Client: The target is cytidine deaminase, an enzyme that converts cytidine to uridine, and the binder is a 118-residue nanobody. Numbering simply counts along each chain, not by an antibody scheme.

Target sequence: MAIDLIRSAIEASQNAYVPYSHFPIGAAVKAKDGQIYQGCNIENASFGLTNCGERTAIFKAISEGQRDLEEIAIYGETQEPISPCGACRQVMAEFFEPTAQVTLAAKDGRTAKMTVGDLLPYSFLDLK

Starting nanobody: QVQLVEYGGGSVQAGGYLRLSCVASGSISSLFLMGWYRQAPGKERELVASIISDGSTYYADSVKGRFTISRDNAKNTVYLQMNSLKPEDTAVYYCAAAEHYHLANMYWGQGTQVTVSS

Modelled complex:
Amino acid sequence: MAIDLIRSAIEASQNAYVPYSHFPIGAAVKAKDGQIYQGCNIENASFGLTNCGERTAIFKAISEGQRDLEEIAIYGETQEPISPCGACRQVMAEFFEPTAQVTLAAKDGRTAKMTVGDLLPYSFLDLK
Amino acid sequence: QVQLVEYGGGSVQAGGYLRLSCVASGSISSLFLMGWYRQAPGKERELVASIISDGSTYYADSVKGRFTISRDNAKNTVYLQMNSLKPEDTAVYYCAAAEHYHLANMYWGQGTQVTVSS
Repeated sequence: MAIDLIRSAIEASQNAYVPYSHFPIGAAVKAKDGQIYQGCNIENASFGLTNCGERTAIFKAISEGQRDLEEIAIYGETQEPISPCGACRQVMAEFFEPTAQVTLAAKDGRTAKMTVGDLLPYSFLDLK
Repeated sequence: QVQLVEYGGGSVQAGGYLRLSCVASGSISSLFLMGWYRQAPGKERELVASIISDGSTYYADSVKGRFTISRDNAKNTVYLQMNSLKPEDTAVYYCAAAEHYHLANMYWGQGTQVTVSS
């Protein structure tokens, strides 16, 4: 199950549009109904308009009508797994339960596993 | 807040060399990406070389084999060794850094002029 999601994230990274960093990131989101949504980073000449691979995958799933997201895998070709940025963590907190599984994958099969709650334990949602 | 200061720009004749350095101060954590961009008059800013935290590098085709990027993570410093310089390398060179692969929070230096005369 998790290995299939990582492979999907790796596949997604091959489509990355990264002329400014040349650093591809891929992500794959699994919904409760078993559907998988891929995303990759899509850079822009206006760097603030760049969209991370994980956000691309999440927004694709939501735009297709999904509301119950269970798991996300994120792949970058690095020695160690890299954590999502703060913006991406906040987007995850909006759409995933805190217990949802996050797998960060690097090259050579290295992974780190955590939950969405581990990434953003004091989210804006907790301030209500 | 991160500030980037470039050193080492100047004028040289074609075939010469220069070494740029860029020091980051106020670093909140390890910087993921550091790199050099350049902008010639009338042209868009373009990536010259970058290096990420695991030592992986990228070079623009126009500089491959001539330029070498390196970093010293303990000093938050990135270097660009520029060999076999050509007049086409004339530009303002900007140091850049990002804390994550998401580029929206890119930090920029003020730039240093490199001029290569024939």

What does the site look like?

Consultant: It mixes greasy and polar surface. The target's F23, I25, F47 and I82 offer hydrophobic contacts, Y20, S21 and Q79 offer backbone groups for hydrogen bonds, and E43 and E54 add negative charge. In the starting nanobody, F32 (CDR1) and I52 (CDR2) meet target F23, D54 (CDR2) holds Q79, and the CDR3 residues H100 to M106 cover the stretch from C85 to F47. All of this is computed: a structure prediction model supplies the poses and its interface score ranks the changes, with no laboratory measurement behind either.

Client: The starting nanobody is the first parent sequence, then. What does Y59->Q in CDR2 do?

Consultant: The mutation is computed to be neutral, so the parent sequence stays. Neither Y59 nor Q59 has a steady contact with the target, which probably explains the small effect. Elsewhere, the binder's H102 loses its contact with target C52.

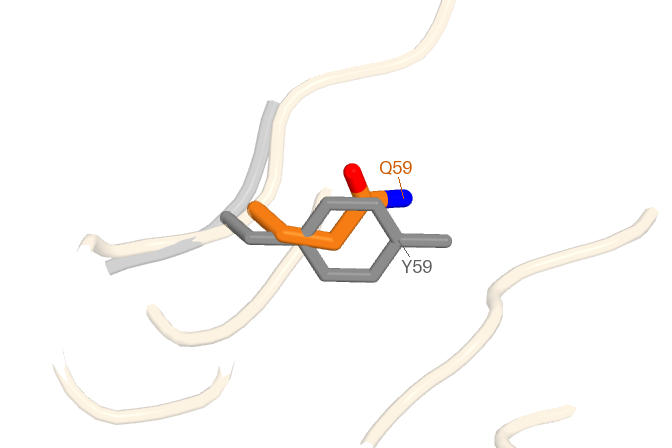
Binder position 59 with the old side chain in gray and the new one, from Y59->Q, in orange; no target residue is close enough to be drawn. The close-ups each come from a single predicted structure, whose polar contacts are dashed; the text follows the consensus of the predictions, so the two can differ.

Client: D54, also in CDR2, hydrogen-bonds to the backbone of the target's Q79 and lies against that residue. What about D54->N?

Consultant: This mutant is predicted to weaken binding, and D54 is kept. The model finds no reliable placement for N54, so its contacts can't be read. Asparagine is nearly the same size as aspartate but carries no charge, so the negative charge itself may matter here.

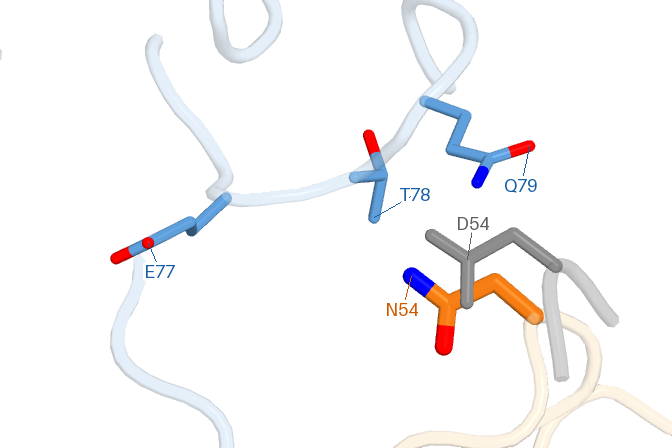
D54->N in CDR2, beside target residues E77, T78 and Q79.

Client: In CDR3, H102 rests against the target's C52 and C85. Does H102->E change anything?

Consultant: Overall, hardly: it is computed to be neutral, and the parent sequence is unchanged. E102 keeps C85, gives up C52 and forms a salt bridge with target R55. The new charge pairing may roughly offset the lost contact.

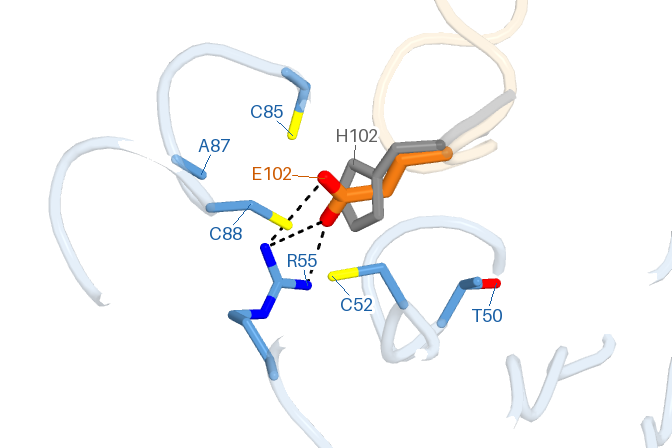
H102->E in CDR3, with target residues T50, C52, R55, C85, A87 and C88.

Client: Next door, Y101 touches the target's I25, C52, E54 and I82, and hydrogen-bonds to E54. What if it shrinks, Y101->V?

Consultant: No real change is predicted, so Y101 remains. V101 is much smaller and reaches only target I25. In the same model, binder S50 gains a hydrogen bond to the backbone of S21, and D54 gains contact with E80, including a hydrogen bond to its backbone. Those gains may compensate for what the smaller side chain loses.

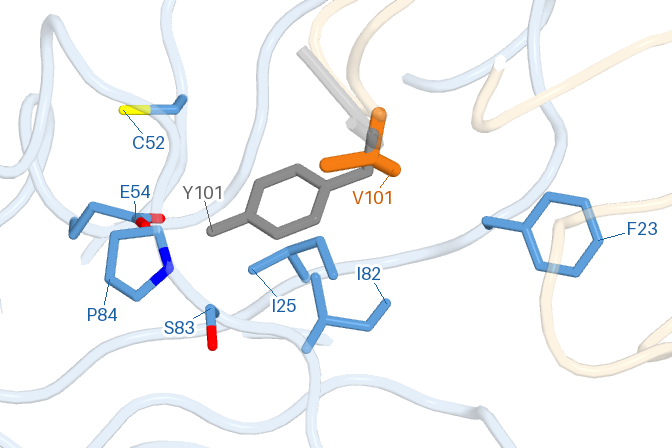
Y101->V in CDR3, near target residues F23, I25, C52, E54, I82, S83 and P84.

Client: Now a group: I52->L + H102->Y + L103->F + A104->G. I52 sits on the target's F23, L103 on S21, E43 and F47, and A104 only grazes F47 and G48.

Consultant: Together they are computed to be neutral, and none is carried forward. The pose shifts. L52 still covers target F23, Y102 keeps C52 but not C85, F103 merely brushes C85, and G104 is as marginal as A104 was. Binder S56 picks up F23 and the backbone of Q79, while D54 loses its packing on Q79 and Y101 loses its hydrogen bond to E54 and its contact with I82. Gains and losses seem to balance, though nothing separates the four mutations.

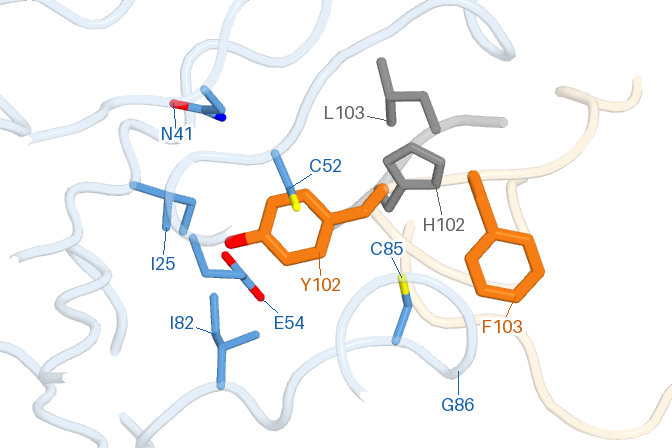
H102->Y and L103->F in CDR3, with target residues I25, N41, C52, E54, I82, C85 and G86.

Client: What of L33->Y + D54->N + H100->W + L103->F? L33, in CDR1, just grazes the target's S21, and H100 leans on C85.

Consultant: The mutant is predicted to weaken binding, so the parent sequence holds. No dependable pose emerges, and the new contacts of all four residues are unknown. D54->N is unfavorable by itself, so it may contribute here, but the shares of the two bulkier aromatics and of F103 can't be told apart.

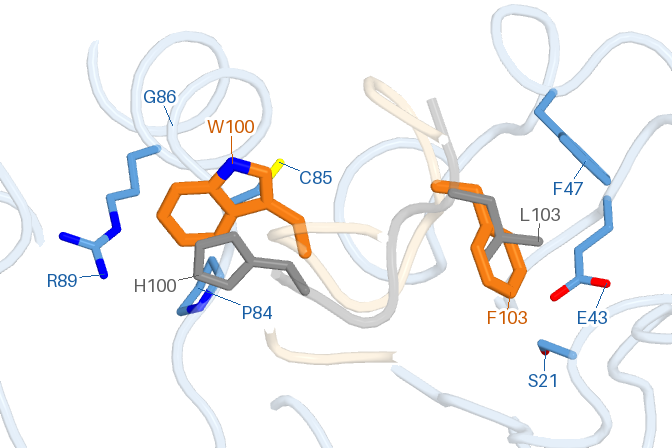
H100->W and L103->F in CDR3, with target residues S21, E43, F47, P84, C85, G86 and R89.

Client: And D54->L + Y58->H? Y58, in CDR2, packs against the target's H22 and hydrogen-bonds to it.

Consultant: The pair is computed to be unfavorable, and both original residues stay. Again the model gives no trustworthy placement. Leucine can't replace aspartate's charge or its hydrogen bond to the Q79 backbone, which is a likely part of the problem. The effect of Y58->H is not isolated.

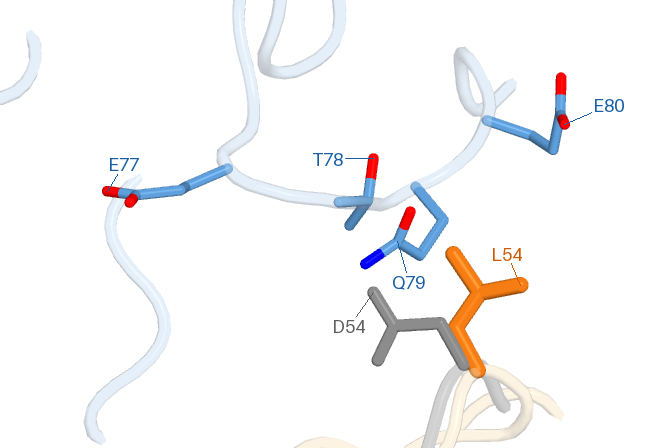
D54->L laid onto the pose of the earlier design, with target residues E77, T78, Q79 and E80.

Client: Then F32->D + Y58->H + L103->F + M106->Y. F32 lies on the target's F23 and I82, and M106 on F47.

Consultant: Binding is predicted to weaken, and nothing is carried forward. The pose is too uncertain to read. One plausible cost is F32->D, which would set a charge against the greasy pair F23 and I82, but the other three mutations could also be responsible.

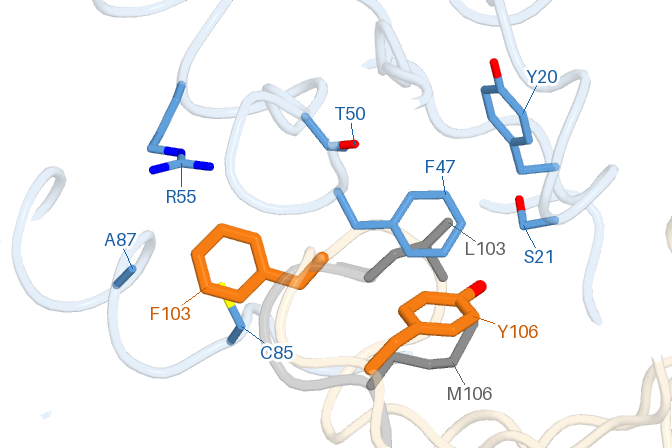
L103->F and M106->Y in CDR3, with target residues Y20, S21, F47, T50, R55, C85 and A87.

Client: Here is a group entirely in CDR3: H102->E + L103->F + A104->E + M106->H.

Consultant: This mutant is predicted to strengthen binding, and all four mutations enter the new parent sequence. F103 still covers the target's S21, E43 and F47 and adds Y20 and T50, as a larger aromatic ring might. E104 now reaches C85, where A104 only grazed F47 and G48. H106 stays on F47, as M106 did. E102 keeps C52 and C85 but lies near E54, a like charge that may carry a cost. Binder S50 also hydrogen-bonds to the S21 backbone. H102->E is neutral alone in the starting nanobody, and the rest are not isolated, so the gain belongs to the group.

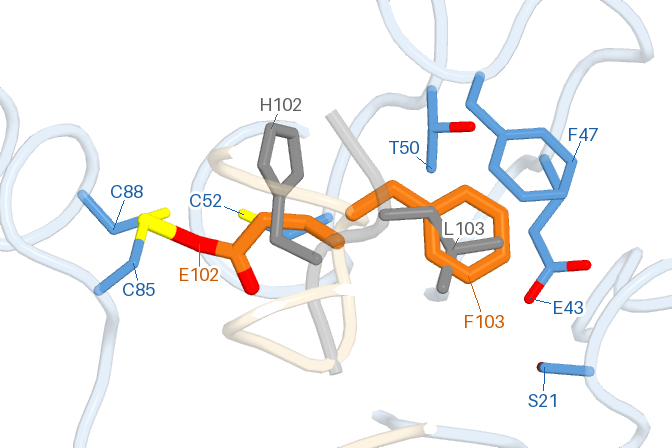
H102->E and L103->F in CDR3, with target residues S21, E43, F47, T50, C52, C85 and C88.

Client: On this new parent sequence, what does D54->K + F103->L do?

Consultant: It is computed to be strongly unfavorable, so D54 and F103 remain. No reliable pose is found. Lysine reverses the charge at a position where even neutral asparagine is unfavorable, so it is a reasonable suspect. Returning to the smaller leucine at 103 may add to the loss, but the pair can't be split.

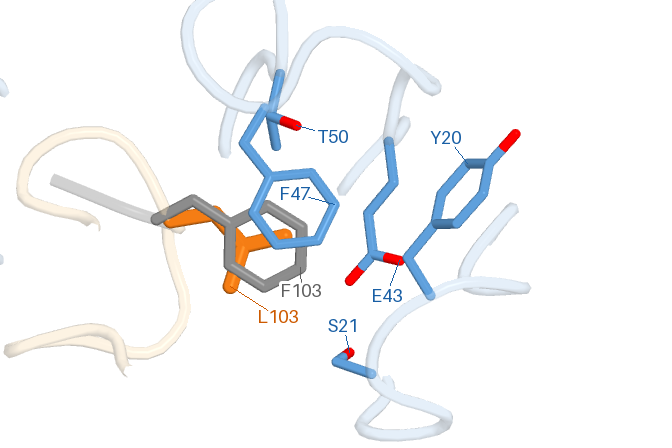
F103->L in CDR3, with target residues Y20, S21, E43, F47 and T50.

Client: And L33->S + H100->Y + Y101->M + F103->I? In this parent sequence L33 packs on the target's S21, H100 hydrogen-bonds to the backbones of S83 and C85 and touches P84 and C85, and Y101 also reaches F23.

Consultant: Binding is predicted to weaken greatly, and the parent sequence stands. The new side chains have no dependable placement. The group shrinks two hydrophobic side chains, L33 and F103, and alters H100's polar contacts, so several losses may add up. None can be singled out.

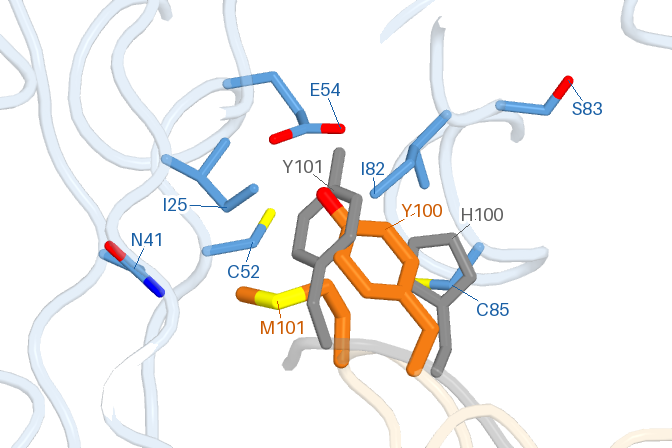
H100->Y and Y101->M in CDR3, with target residues I25, N41, C52, E54, I82, S83 and C85.

Client: What about L33->I + Y101->M + E102->L + F103->L?

Consultant: That is also computed to be strongly unfavorable, and none of it is kept. The pose is again unreliable. F103->L gives up an aromatic ring that touches five target residues, which may hurt, but three other mutations come with it.

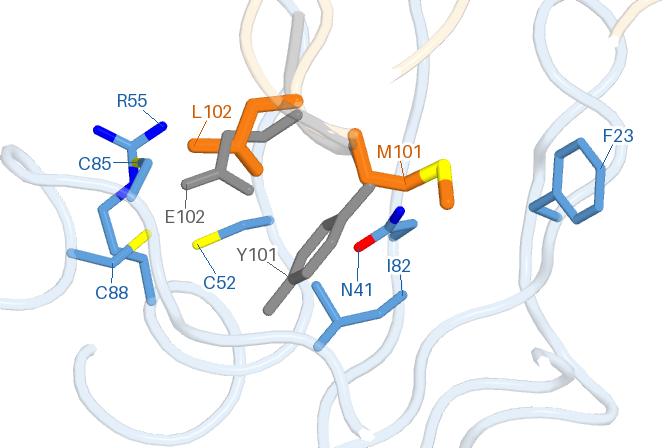
Y101->M and E102->L in CDR3, with target residues F23, N41, C52, R55, I82, C85 and C88.

Client: Back to CDR2 with S50->T + I52->L. S50 hydrogen-bonds to the S21 backbone, and I52 packs on the target's F23 and T78.

Consultant: The two together come out neutral, and the parent sequence doesn't change. T50 only skims Y20 and S21, losing the hydrogen bond, and L52 holds F23 but not T78. Binder L47 also leaves S21, while E104 gains a hydrogen bond to the G86 backbone. These are similar side chains, which may be why the pair is tolerated.

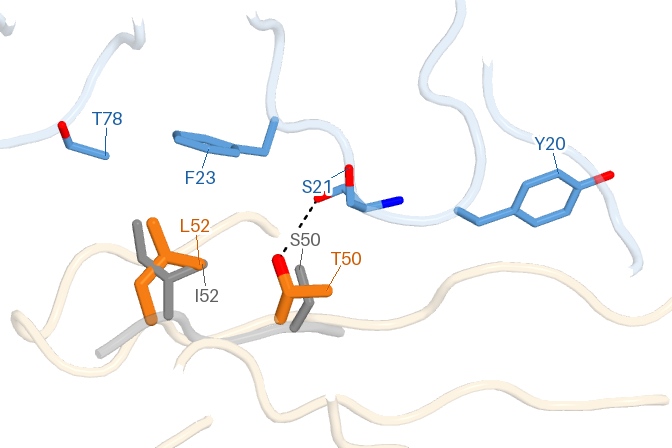
S50->T and I52->L in CDR2, with target residues Y20, S21, F23 and T78.

Client: Does Y101->N + F103->T work in CDR3?

Consultant: No, it is predicted to weaken binding by a large margin, and both aromatics stay. No pose can be trusted. Both replacements are smaller and more polar, a likely poor match for a surface that includes the target's F23, I25, F47 and I82. Which one costs more is unknown.

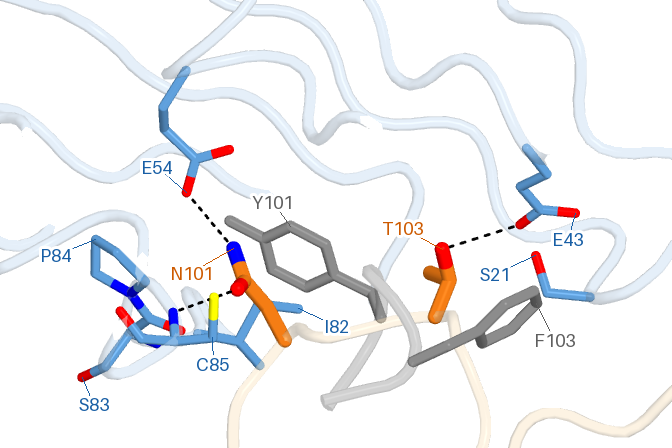
Y101->N and F103->T in CDR3, with target residues S21, E43, E54, I82, S83, P84 and C85.

Client: And Y101->M on its own?

Consultant: Alone, it is predicted to strengthen binding, and M101 joins the parent sequence. It keeps the target's F23, I25 and I82 while dropping C52, E54 and the hydrogen bond to E54. A flexible, hydrophobic side chain probably suits that greasy trio. D54 also gains contact with E80 and a hydrogen bond to its backbone, and E102 trades C85 for N41. H100 loses P84 and the S83 backbone. The two failed groups containing Y101->M therefore probably owe their losses to their other mutations or to the combinations.

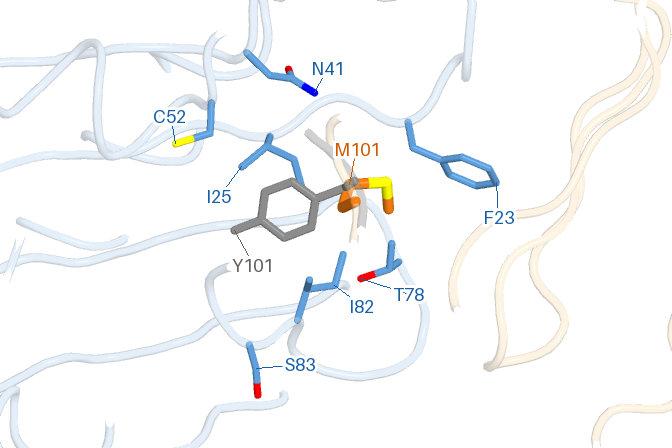
Y101->M in CDR3, with target residues F23, I25, N41, C52, T78, I82 and S83.

Client: From there, S50->K + D54->T + A96->W + E102->L? A96, in CDR3, barely reaches the target's F47, and E102 now touches N41, T50 and C52.

Consultant: The mutant is computed to be strongly unfavorable, so all four positions revert. Its placement is unreliable. Threonine removes the charge of D54, which holds the backbones of Q79 and E80, and that is a probable cost. Tryptophan at 96 is also a great increase in size, but no single mutation can be blamed.

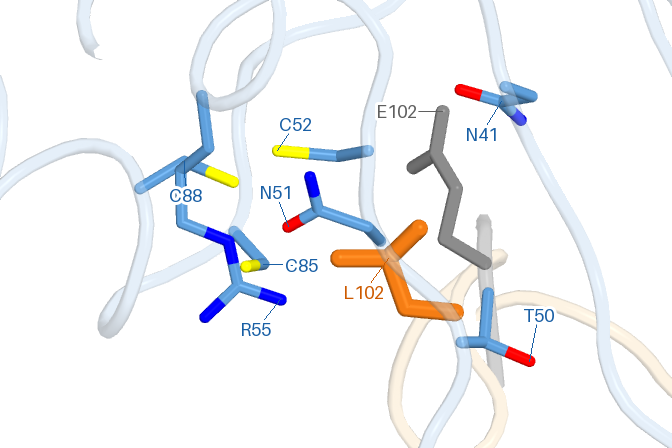
E102->L in CDR3, with target residues N41, T50, N51, C52, R55, C85 and C88.

Client: And T57->Q + Y59->Q, at the edge of CDR2?

Consultant: The pair is predicted to strengthen binding, and both mutations are carried forward. The contacts don't show why: Q57 grazes the target's F23 just as T57 did, and Q59, like Y59, has no steady contact. Y59->Q is neutral in the starting nanobody, but neither mutation is tested alone in this parent sequence.

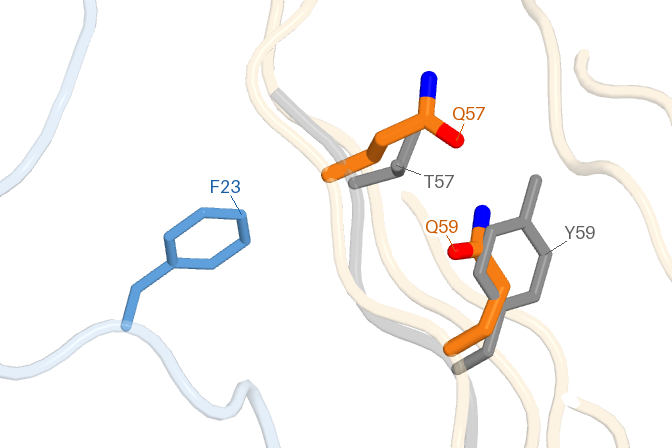
T57->Q and Y59->Q in CDR2, with target residue F23.

Client: Which sequence is the overall best, and how does it compare with the start?

Consultant: It is this one, carrying T57->Q, Y59->Q, Y101->M, H102->E, L103->F, A104->E and M106->H. It is predicted to bind far better than the starting nanobody, though the model is only moderately confident in the interface.

Final nanobody: QVQLVEYGGGSVQAGGYLRLSCVASGSISSLFLMGWYRQAPGKERELVASIISDGSQYQADSVKGRFTISRDNAKNTVYLQMNSLKPEDTAVYYCAAAEHMEFENHYWGQGTQVTVSS

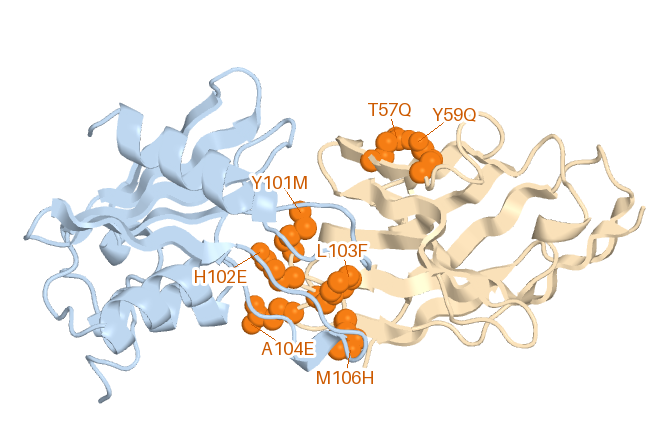
The whole final complex, with the target in pale blue, the nanobody in pale orange and the side chains that differ from the start as orange spheres.

Client: So what does this target want from a binder?

Consultant: The predictions favor a negative charge at 54, where D54 holds the backbones of the target's Q79 and E80. Asparagine is unfavorable alone, and leucine, lysine and threonine appear only in losing groups. At 101 they favor a flexible hydrophobic side chain against F23, I25 and I82: methionine helps, valine is neutral in the starting nanobody, and asparagine appears only in a failed pair.

At 103, a large aromatic over Y20, S21, E43 and F47 looks best, with some doubt. Phenylalanine arrives in a favorable group but also appears in neutral and losing ones, and its replacements are never tested alone. Glutamate at 102 is acceptable despite its neighbor E54, while leucine there appears only in failed groups. E104 on C85 and H106 on F47 have support only as part of their group.

In CDR2, a hydrophobic residue at 52 suits F23, with isoleucine and leucine both tolerated. Small S50 reaches the S21 backbone, and Y58 on H22 is worth keeping, though histidine there is never isolated. Glutamines at 57 and 59 are favored as a pair, for reasons the contacts leave open. F32, L33, Y37, L47 and W108 complete the mostly hydrophobic frame.

The main things to avoid are losing the charge at 54 and, more tentatively, putting small polar side chains at 101 and 103 or a charge at 32.